Minibinder design against an Immunity protein 30 domain

The binder covers a largely helical surface of an Immunity protein 30 domain-containing protein from Eubacteriales, where leucine, methionine and phenylalanine side chains lie among loops and polar residues. The binder has 93 residues and meets this surface with two helices. All structures and binding effects described here are predicted by computer, and none is measured in a laboratory.

Target sequence: MIWKDAVFQALDAQKLFEDDAHRSRFKELTDCYAGASFFTKGLCKCMYLSCWDDEHFLIMLDMLNQLSLKANMNLDDMHENGELMAEEKTDYENHVMRLSCAFLMNQPFEKESLPEDLEPEGRYIIDRALEAAAVIDHVNGVENTPS

Starting binder sequence: SKERIKELKEEIAETEAKIAVVAAEIDVVNAIYEDLQEALEEAGDDKKKRKEVIAALNKVIPVGARLILYFYYLYRKKKAKKEELRELEEALS

In silico complex, binder last:
């Protein structure tokens, strides 16, 4: 069994996919590039959250694009993504961006930094993403486990 | 209508062209990352060299990750347009 399939089975067994669409998007996305050498555990955590719905997918693209520009690995011209990144973000969207960055950088996320008045739906999504991240971290010792 | 069908075919072709470009960019990033992983192994116990290579690896990851998500976005966009085209062509038969 290879690592991506073990992760998928672990997340599914723990009922961490919100619905069939979330599950299908995650499976499709991870199958597209599971063989890429840069596919880390952190990236996998980001993919769980990005597959939640279109809103979270666009937030993730914006975060990654901003990081890519700062990395001086200048990839010319992602016109459609550039337009999406120009939009103002709500407080919730900024929290999701911070969470995504922590996932990608393999750093802990301080749940206490979230405001007490965060809407229950938003808190639920973040809690589920943190739970999924813990599952992803604990899938080890199989073929193609990211280093 | 026949006008929407022509428009969809053009949009699908445009999206496929973008997918091909992004796929090529992903291949380049993957090759760079693999070269850096090899450099990390060759550095052995040289702490200065390892730190330099690890910093480079960390810069490549978000670039590759963005390309994968953008590739998937384009893939989903193409799939949706092909479904709309299929439905319209059936309606005109």
């Amino acid at each position: 069994m290879i690592w991506k399939d073990a992760v998928f089975q672990a997340l599914d067994a723990q009922k961490l996919f919100e619905d069939d669409a979330h599950r299908s998007r995650f499976k499709e996305l991870t199958d597209c590039y599971a063989g890429a050498s840069f596919f880390t555990k952190g990236l996998c955590k980001c993919m769980y959250l990005s597959c939640w719905d279109d809103e979270h997918f666009l937030i993730m693209l914006d975060m990654l694009n901003q990081l890519s520009l700062k990395a001086n690995m200048n990839l010319d011209d992602m016109h459609e993504n550039g337009e999406l990144m120009a939009e103002e973000k709500t407080d919730y969207e900024n929290h999701v961006m911070r969470l995504s960055c922590a996932f990608l950088m393999n750093q802990p996320f301080e749940k206490e930094s979230l405001p007490e008045d965060l809407e229950p739906e938003g808190r639920y999504i973040i809690d589920r993403a943190l739970e999924a991240a813990a599952v992803i971290d604990h899938v080890n010792g199989v073929e193609n486990t990211p280093s | 209508s026949k006008e929407r069908i022509k428009e969809l075919k053009e949009e699908i072709a445009e999206t496929e062209a973008k997918i091909a470009v992004v796929a090529a960019e992903i291949d380049v990033v993957n090759a760079i990352y693999e070269d850096l992983q090899e450099a990390l192994e060759e550095a052995g116990d040289d702490k200065k060299k390892r730190k330099e290579v690890i910093a480079a690896l960390n810069k490549v990851i978000p670039v590759g990750a963005r390309l994968i998500l953008y590739f998937y976005y384009l893939y989903r966009k193409k799939k949706a347009k092909k479904e709309e085209l299929r439905e319209l062509e059936e309606a005109l038969s």

Each step mutates the best binder so far, called the parent, and compares the variant with it.

1. Gly64Met, Arg66Ala and Tyr72Gly are made together in the second helix. Gly64 grazes the target's Phe38, and Arg66 lies against its Leu64 and Asn65. Tyr72 hydrogen-bonds to target Glu28 and contacts Leu29, Cys32 and Phe57. The variant ranks far lower and is dropped. It has no reliable modelled pose. Removing two large contacting side chains is a plausible cause, as is crowding by the methionine, but the effects cannot be separated.

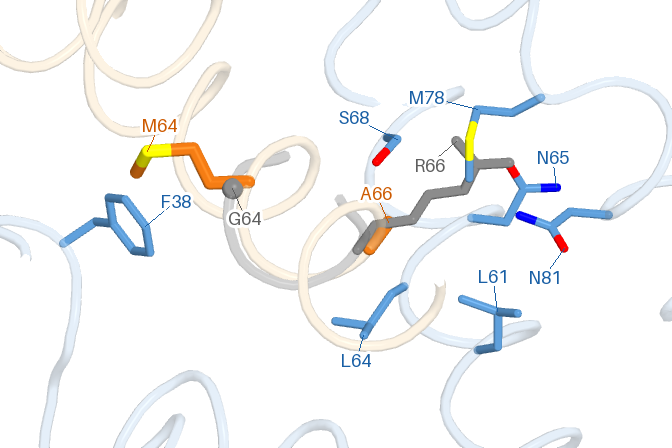
Arg66Ala and Gly64Met near target Phe38, Leu64 and Asn65, with old side chains in gray, new ones in orange and target residues in blue. Throughout, dashed lines are the polar contacts of just the one model drawn; the discussion ignores those that don't recur across predictions.

2. Lys18Tyr changes a first-helix residue that has no lasting contact with the target. The ranking is essentially unchanged, and the parent stays. The tyrosine finds no steady partner either, so although binder Tyr72 picks up target Arg25, position 18 seems to contribute little here.

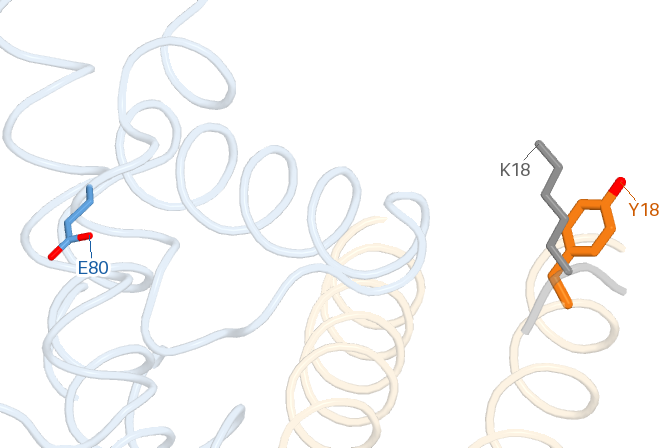
Lys18Tyr, shown with target Glu80.

3. Ile32Phe, Ala65Gly and Leu69Asp come as a set. Ile32 only brushes the target's Met73, while Ala65 rests on its Leu43 and Leu64. Leu69 sits among target Leu29, Met47, Phe57, Met60, Leu61 and Leu64. The modelled interface deteriorates sharply, and the set is discarded. No dependable pose emerges. Burying a charge in that hydrophobic pocket is a likely problem, though glycine may also loosen the helix and the phenylalanine's effect is unknown.

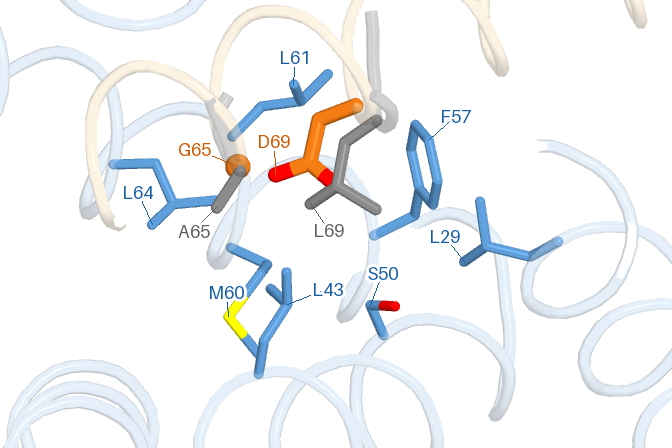
Leu69Asp and Ala65Gly with target Leu29, Leu43, Phe57, Met60 and Leu64.

4. Ile68Leu alters a second-helix side chain that leans on the target's Tyr33 and Phe38. Predicted binding is about the same, so isoleucine is retained. Leucine reaches the same aromatic rings, suggesting that either shape supplies the nonpolar surface they need.

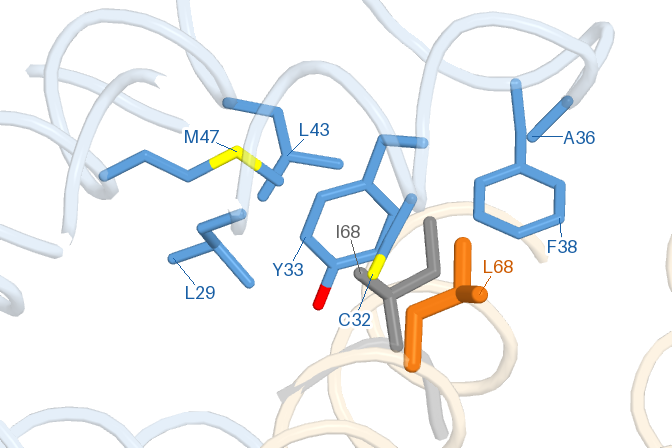
Ile68Leu beside target Tyr33 and Phe38.

5. Ala65Pro replaces the small residue facing target Leu43 and Leu64. This variant ranks lower and is not kept. Proline holds both contacts and adds target Phe38, but binder Val63 loses target Ser68. Proline cannot donate a backbone hydrogen bond, and the resulting strain in the helix probably outweighs the extra contact.

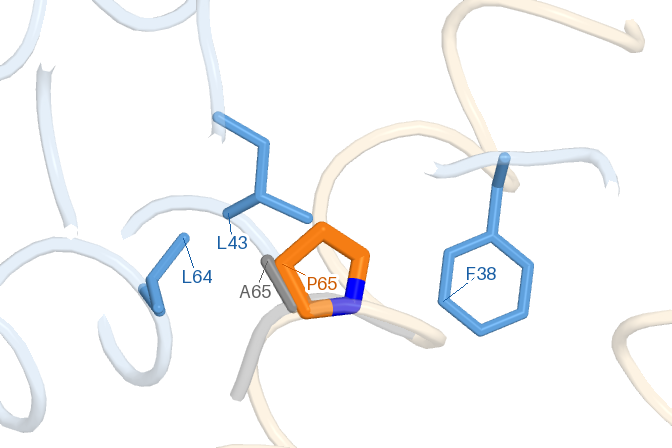
Ala65Pro among target Phe38, Leu43 and Leu64.

6. Lys18Asn returns to the lysine that has no steady target partner. The modelled interface is neither better nor worse, and the parent is unchanged. Asparagine also makes no lasting contact. Charged, aromatic and small polar side chains all perform alike, as expected for a position outside this parent's interface.

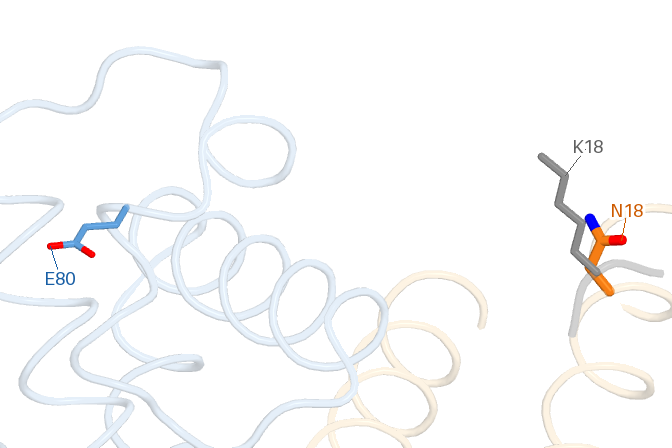
Lys18Asn, shown with target Glu80.

7. Val63Tyr enlarges a second-helix residue that touches the target's Ser68 and Met73. Predicted binding is weaker, so valine stays. The tyrosine keeps Met73 and trades Ser68 for Leu75, while binder Pro62 gains target Leu104 and binder Arg66 gains target Leu75. These contacts do not explain the decline, though the ring may be too bulky for the site.

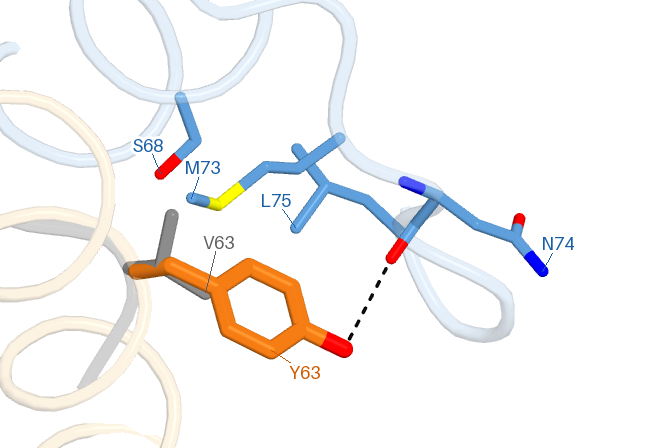
Val63Tyr with target Ser68, Met73, Asn74 and Leu75.

8. Ala23Phe, Asn30Tyr and Arg66Gln are combined. Ala23 has no steady contact. Asn30, in the first helix, lies against target Ala36 and Phe38 and hydrogen-bonds to Ser37 in the same loop. Arg66 touches target Leu64 and Asn65. The combination ranks far lower and is set aside. Phe23 finds no partner, Tyr30 touches Ser37 and Phe38 without hydrogen bonding, and Gln66 keeps only Leu64. Binder Glu34 also leaves target Ser37. Losing the bonds to the loop may matter, but no mutation is tested alone.

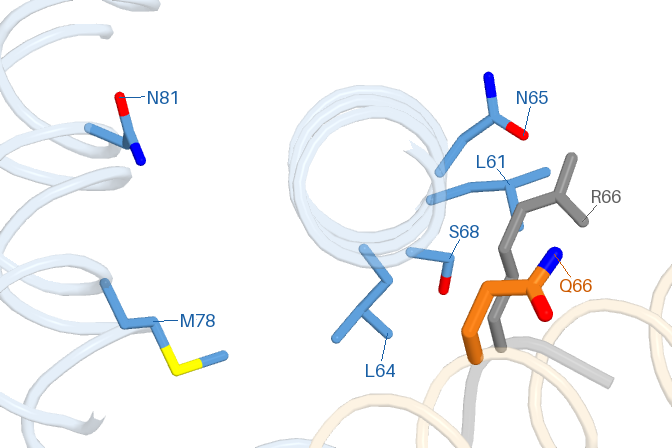
Arg66Gln near target Leu61, Leu64 and Asn65.

9. Arg66Phe puts an aromatic ring in place of the arginine lying on target Leu64 and Asn65. The modelled interface improves, and this variant becomes the parent. Phenylalanine keeps both contacts and adds target Leu61, which binder Tyr73 now touches too. Binder Asn30 loses a backbone hydrogen bond to target Ser37. The arginine formed no salt bridge, so an uncharged ring probably suits this leucine-rich patch better.

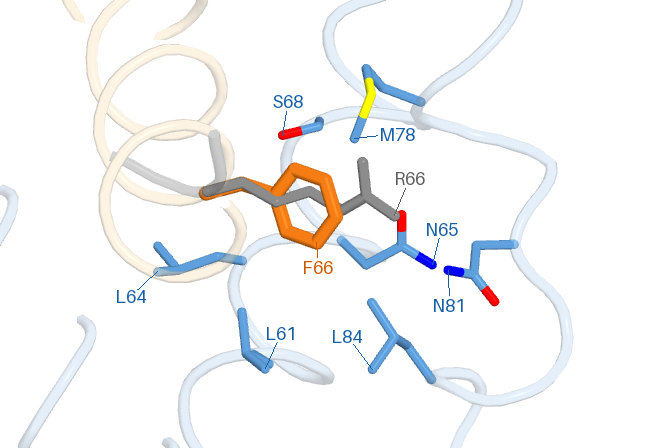
Arg66Phe with target Leu61, Leu64, Asn65 and Met78.

10. Tyr72Asn shortens the residue that hydrogen-bonds to target Glu28 and covers Leu29, Cys32 and Phe57. Predicted binding weakens, and tyrosine is retained. Asparagine touches only Leu29. It is apparently too short either to cover the nonpolar patch or to reach the glutamate, whereas tyrosine does both.

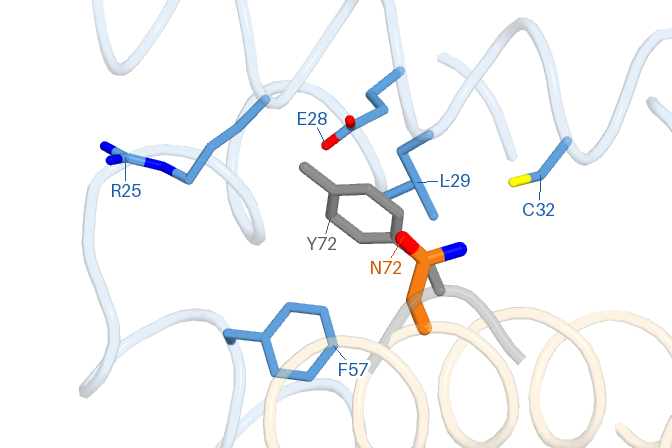
Tyr72Asn with target Glu28, Leu29, Cys32 and Phe57.

11. Pro62Glu changes a second-helix residue that contacts target Leu67 and Leu104 and makes a backbone hydrogen bond with Ser68. The variant ranks higher and is carried forward. Glutamate keeps Leu67 and reaches Met105, giving up the other contacts. Elsewhere, binder Lys18 forms a salt bridge with target Asp77, and binder Asn30 and Glu34 engage target Ser37 more closely. The target's Ala71 and Leu61 lose contact with binder Lys59 and Tyr73, respectively. Glu62 has no salt bridge of its own, so the gain may come from a more regular helix or a small shift in how the binder sits.

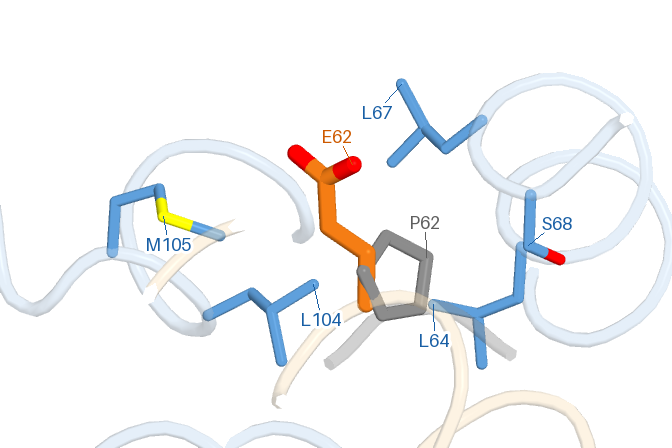
Pro62Glu with target Leu67, Ser68, Leu104 and Met105.

12. Ile26Leu, Asn30Asp and Ile61Tyr are introduced together. Ile26 touches target Phe38, and Asn30 lies along the target's Ala36–Phe38 loop, hydrogen-bonded to Ser37. Ile61, in the second helix, contacts target Thr40 and Leu104. Predicted binding is stronger, and all three mutations pass into the parent.

Tyr61 keeps the old contacts, adds target Phe38 and Leu43, and hydrogen-bonds to Thr40 and the backbones of Leu43 and Leu104. Asp30 maintains the bonding to Ser37, although binder Glu34 loses its hydrogen bond there. Leu26 moves to the target's Tyr33, and both it and binder Asp27 hydrogen-bond to that residue. Binder Leu69 picks up target Met47. Tyrosine's mix of ring and hydroxyl looks well suited to its site, but the credit belongs to the set.

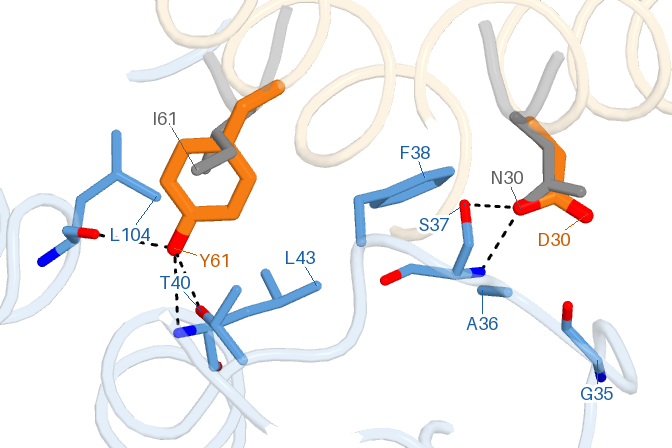
Ile61Tyr and Asn30Asp with target Ala36, Ser37, Phe38, Thr40, Leu43 and Leu104.

13. Ala23Trp, Asp30His and Ile68Met are tried at once. Ala23 grazes the target's Tyr33, Asp30 touches its Ala36 and hydrogen-bonds to Ser37, and Ile68 rests on its Phe38. The modelled interface deteriorates badly, so the parent stands. None of the new side chains holds a steady contact, and binder Leu26 and Asp27 lose interactions with target Tyr33. The bulkier residues may push the binder off this region. As in step 8, rings at 23 and 30 arrive together, leaving the cause unresolved.

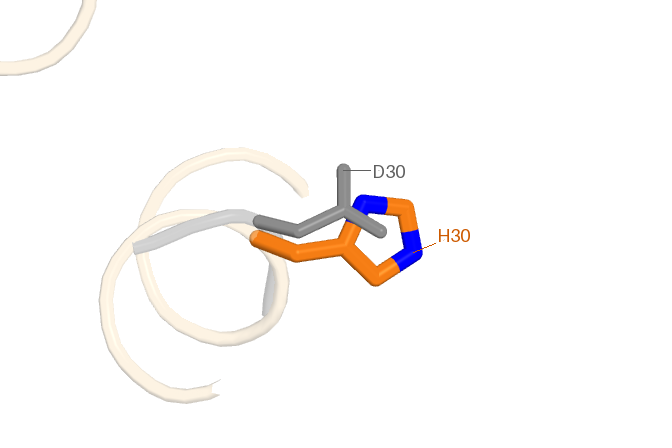
Close-up of Asp30His in the binder.

14. Tyr61Lys, Glu62Gln and Ile68Val all fall in the second helix. Tyr61 is nested and hydrogen-bonded among target Phe38, Thr40, Leu43 and Leu104. Glu62 touches target Leu67 and Met105, and Ile68 touches Phe38. The variant ranks much lower and is dropped. Lys61 keeps only Thr40 and Leu104, without hydrogen bonds, Gln62 loses Met105, and Val68 still meets Phe38. The binder shifts, gaining some contacts but breaking the links from its Lys18 to target Asp77 and from its Asp27 to target Tyr33. Losing the tyrosine is a plausible but unisolated cause.

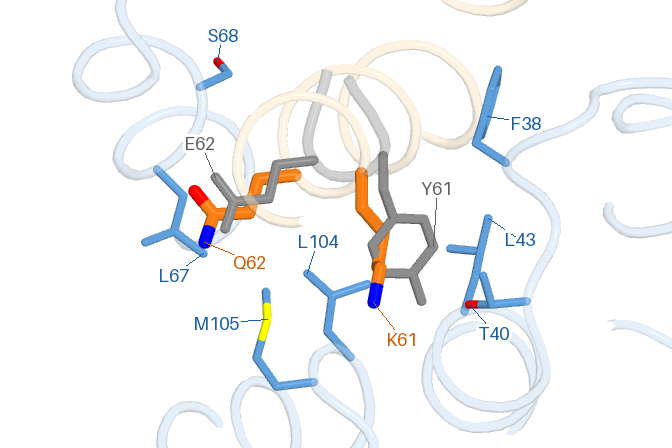
Tyr61Lys and Glu62Gln with target Phe38, Thr40, Leu43, Leu67, Leu104 and Met105.

15. Tyr70Lys replaces a second-helix ring that lies on target Met73, Leu75 and Met78 and hydrogen-bonds to the backbone of Asn74. Predicted binding is weaker, and the mutation is left out. Lysine only skims target Leu61 and Met73. Binder Asp30 and Ile68 gain nonpolar contacts, but Asp27 loses its hydrogen bonds to target Tyr33, and Asp30 loses a backbone bond to target Ser37. A flexible, charged chain seems a poor substitute for a broad ring on this greasy surface.

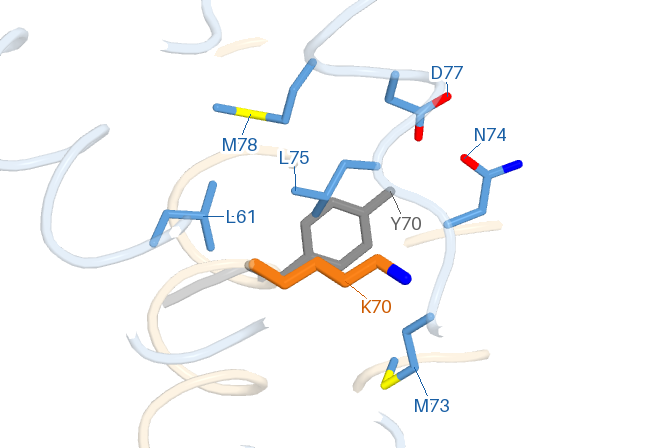
Tyr70Lys with target Leu61, Met73, Asn74, Leu75 and Met78.

16. Leu69Asn alters the residue enclosed by target Leu29, Met47, Phe57, Met60 and Leu64. The ranking falls steeply, and leucine stays. The binder adopts a different pose, with Asn69 against the target's Tyr33. Asparagine is close to leucine in size, so the likely cause is a polar amide in a hydrophobic pocket. This also fits step 3, which places aspartate here.

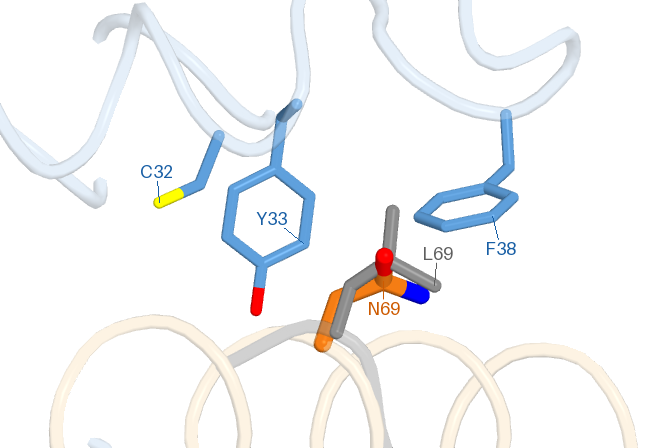
Leu69Asn with target Cys32, Tyr33 and Phe38.

The best design is the one from step 12, carrying Ile26Leu, Asn30Asp, Ile61Tyr, Pro62Glu and Arg66Phe. It ranks far higher than the starting binder, and its interface is predicted with confidence.

Final binder sequence: SKERIKELKEEIAETEAKIAVVAAELDVVDAIYEDLQEALEEAGDDKKKRKEVIAALNKVYEVGAFLILYFYYLYRKKKAKKEELRELEEALS

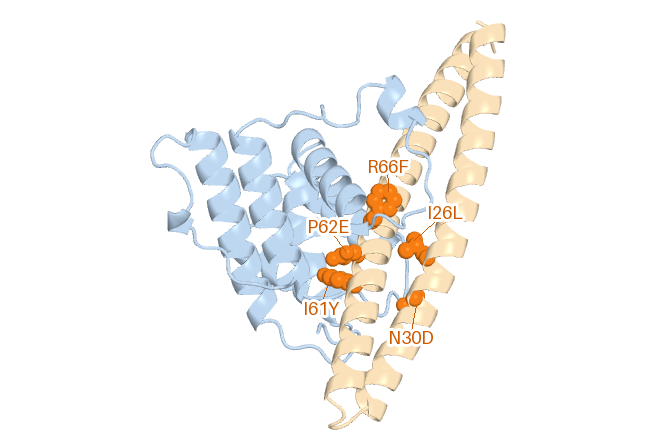
The final complex, with the target in pale blue, the binder in pale orange and side chains that differ from the start as orange spheres.

For this target, the predictions favor a hydrophobic core on the binder's second helix. Leu69 fills the pocket around target Leu29, Met47 and Phe57, and Phe66 covers target Leu61 and Leu64. Tyrosines at binder positions 70 and 72 combine nonpolar contact with hydrogen bonds, to the target's Asn74 backbone and Glu28 respectively. Tyr61 does likewise near target Thr40, though its benefit is seen only alongside other mutations. Glutamate is preferred to proline at binder position 62, and either isoleucine or leucine serves at 68.

On the first helix, the favored designs have asparagine or aspartate at position 30, hydrogen-bonded to target Ser37. Position 18 tolerates substitution in the starting binder, but is not retested once its salt bridge forms.

The predictions argue against a polar residue at binder position 69, proline at 65, a bulky ring at 63, and swapping the tyrosines at 70 and 72 for lysine and asparagine, respectively. Large rings at 23 and 30 also warrant caution, although they are only tested in combination.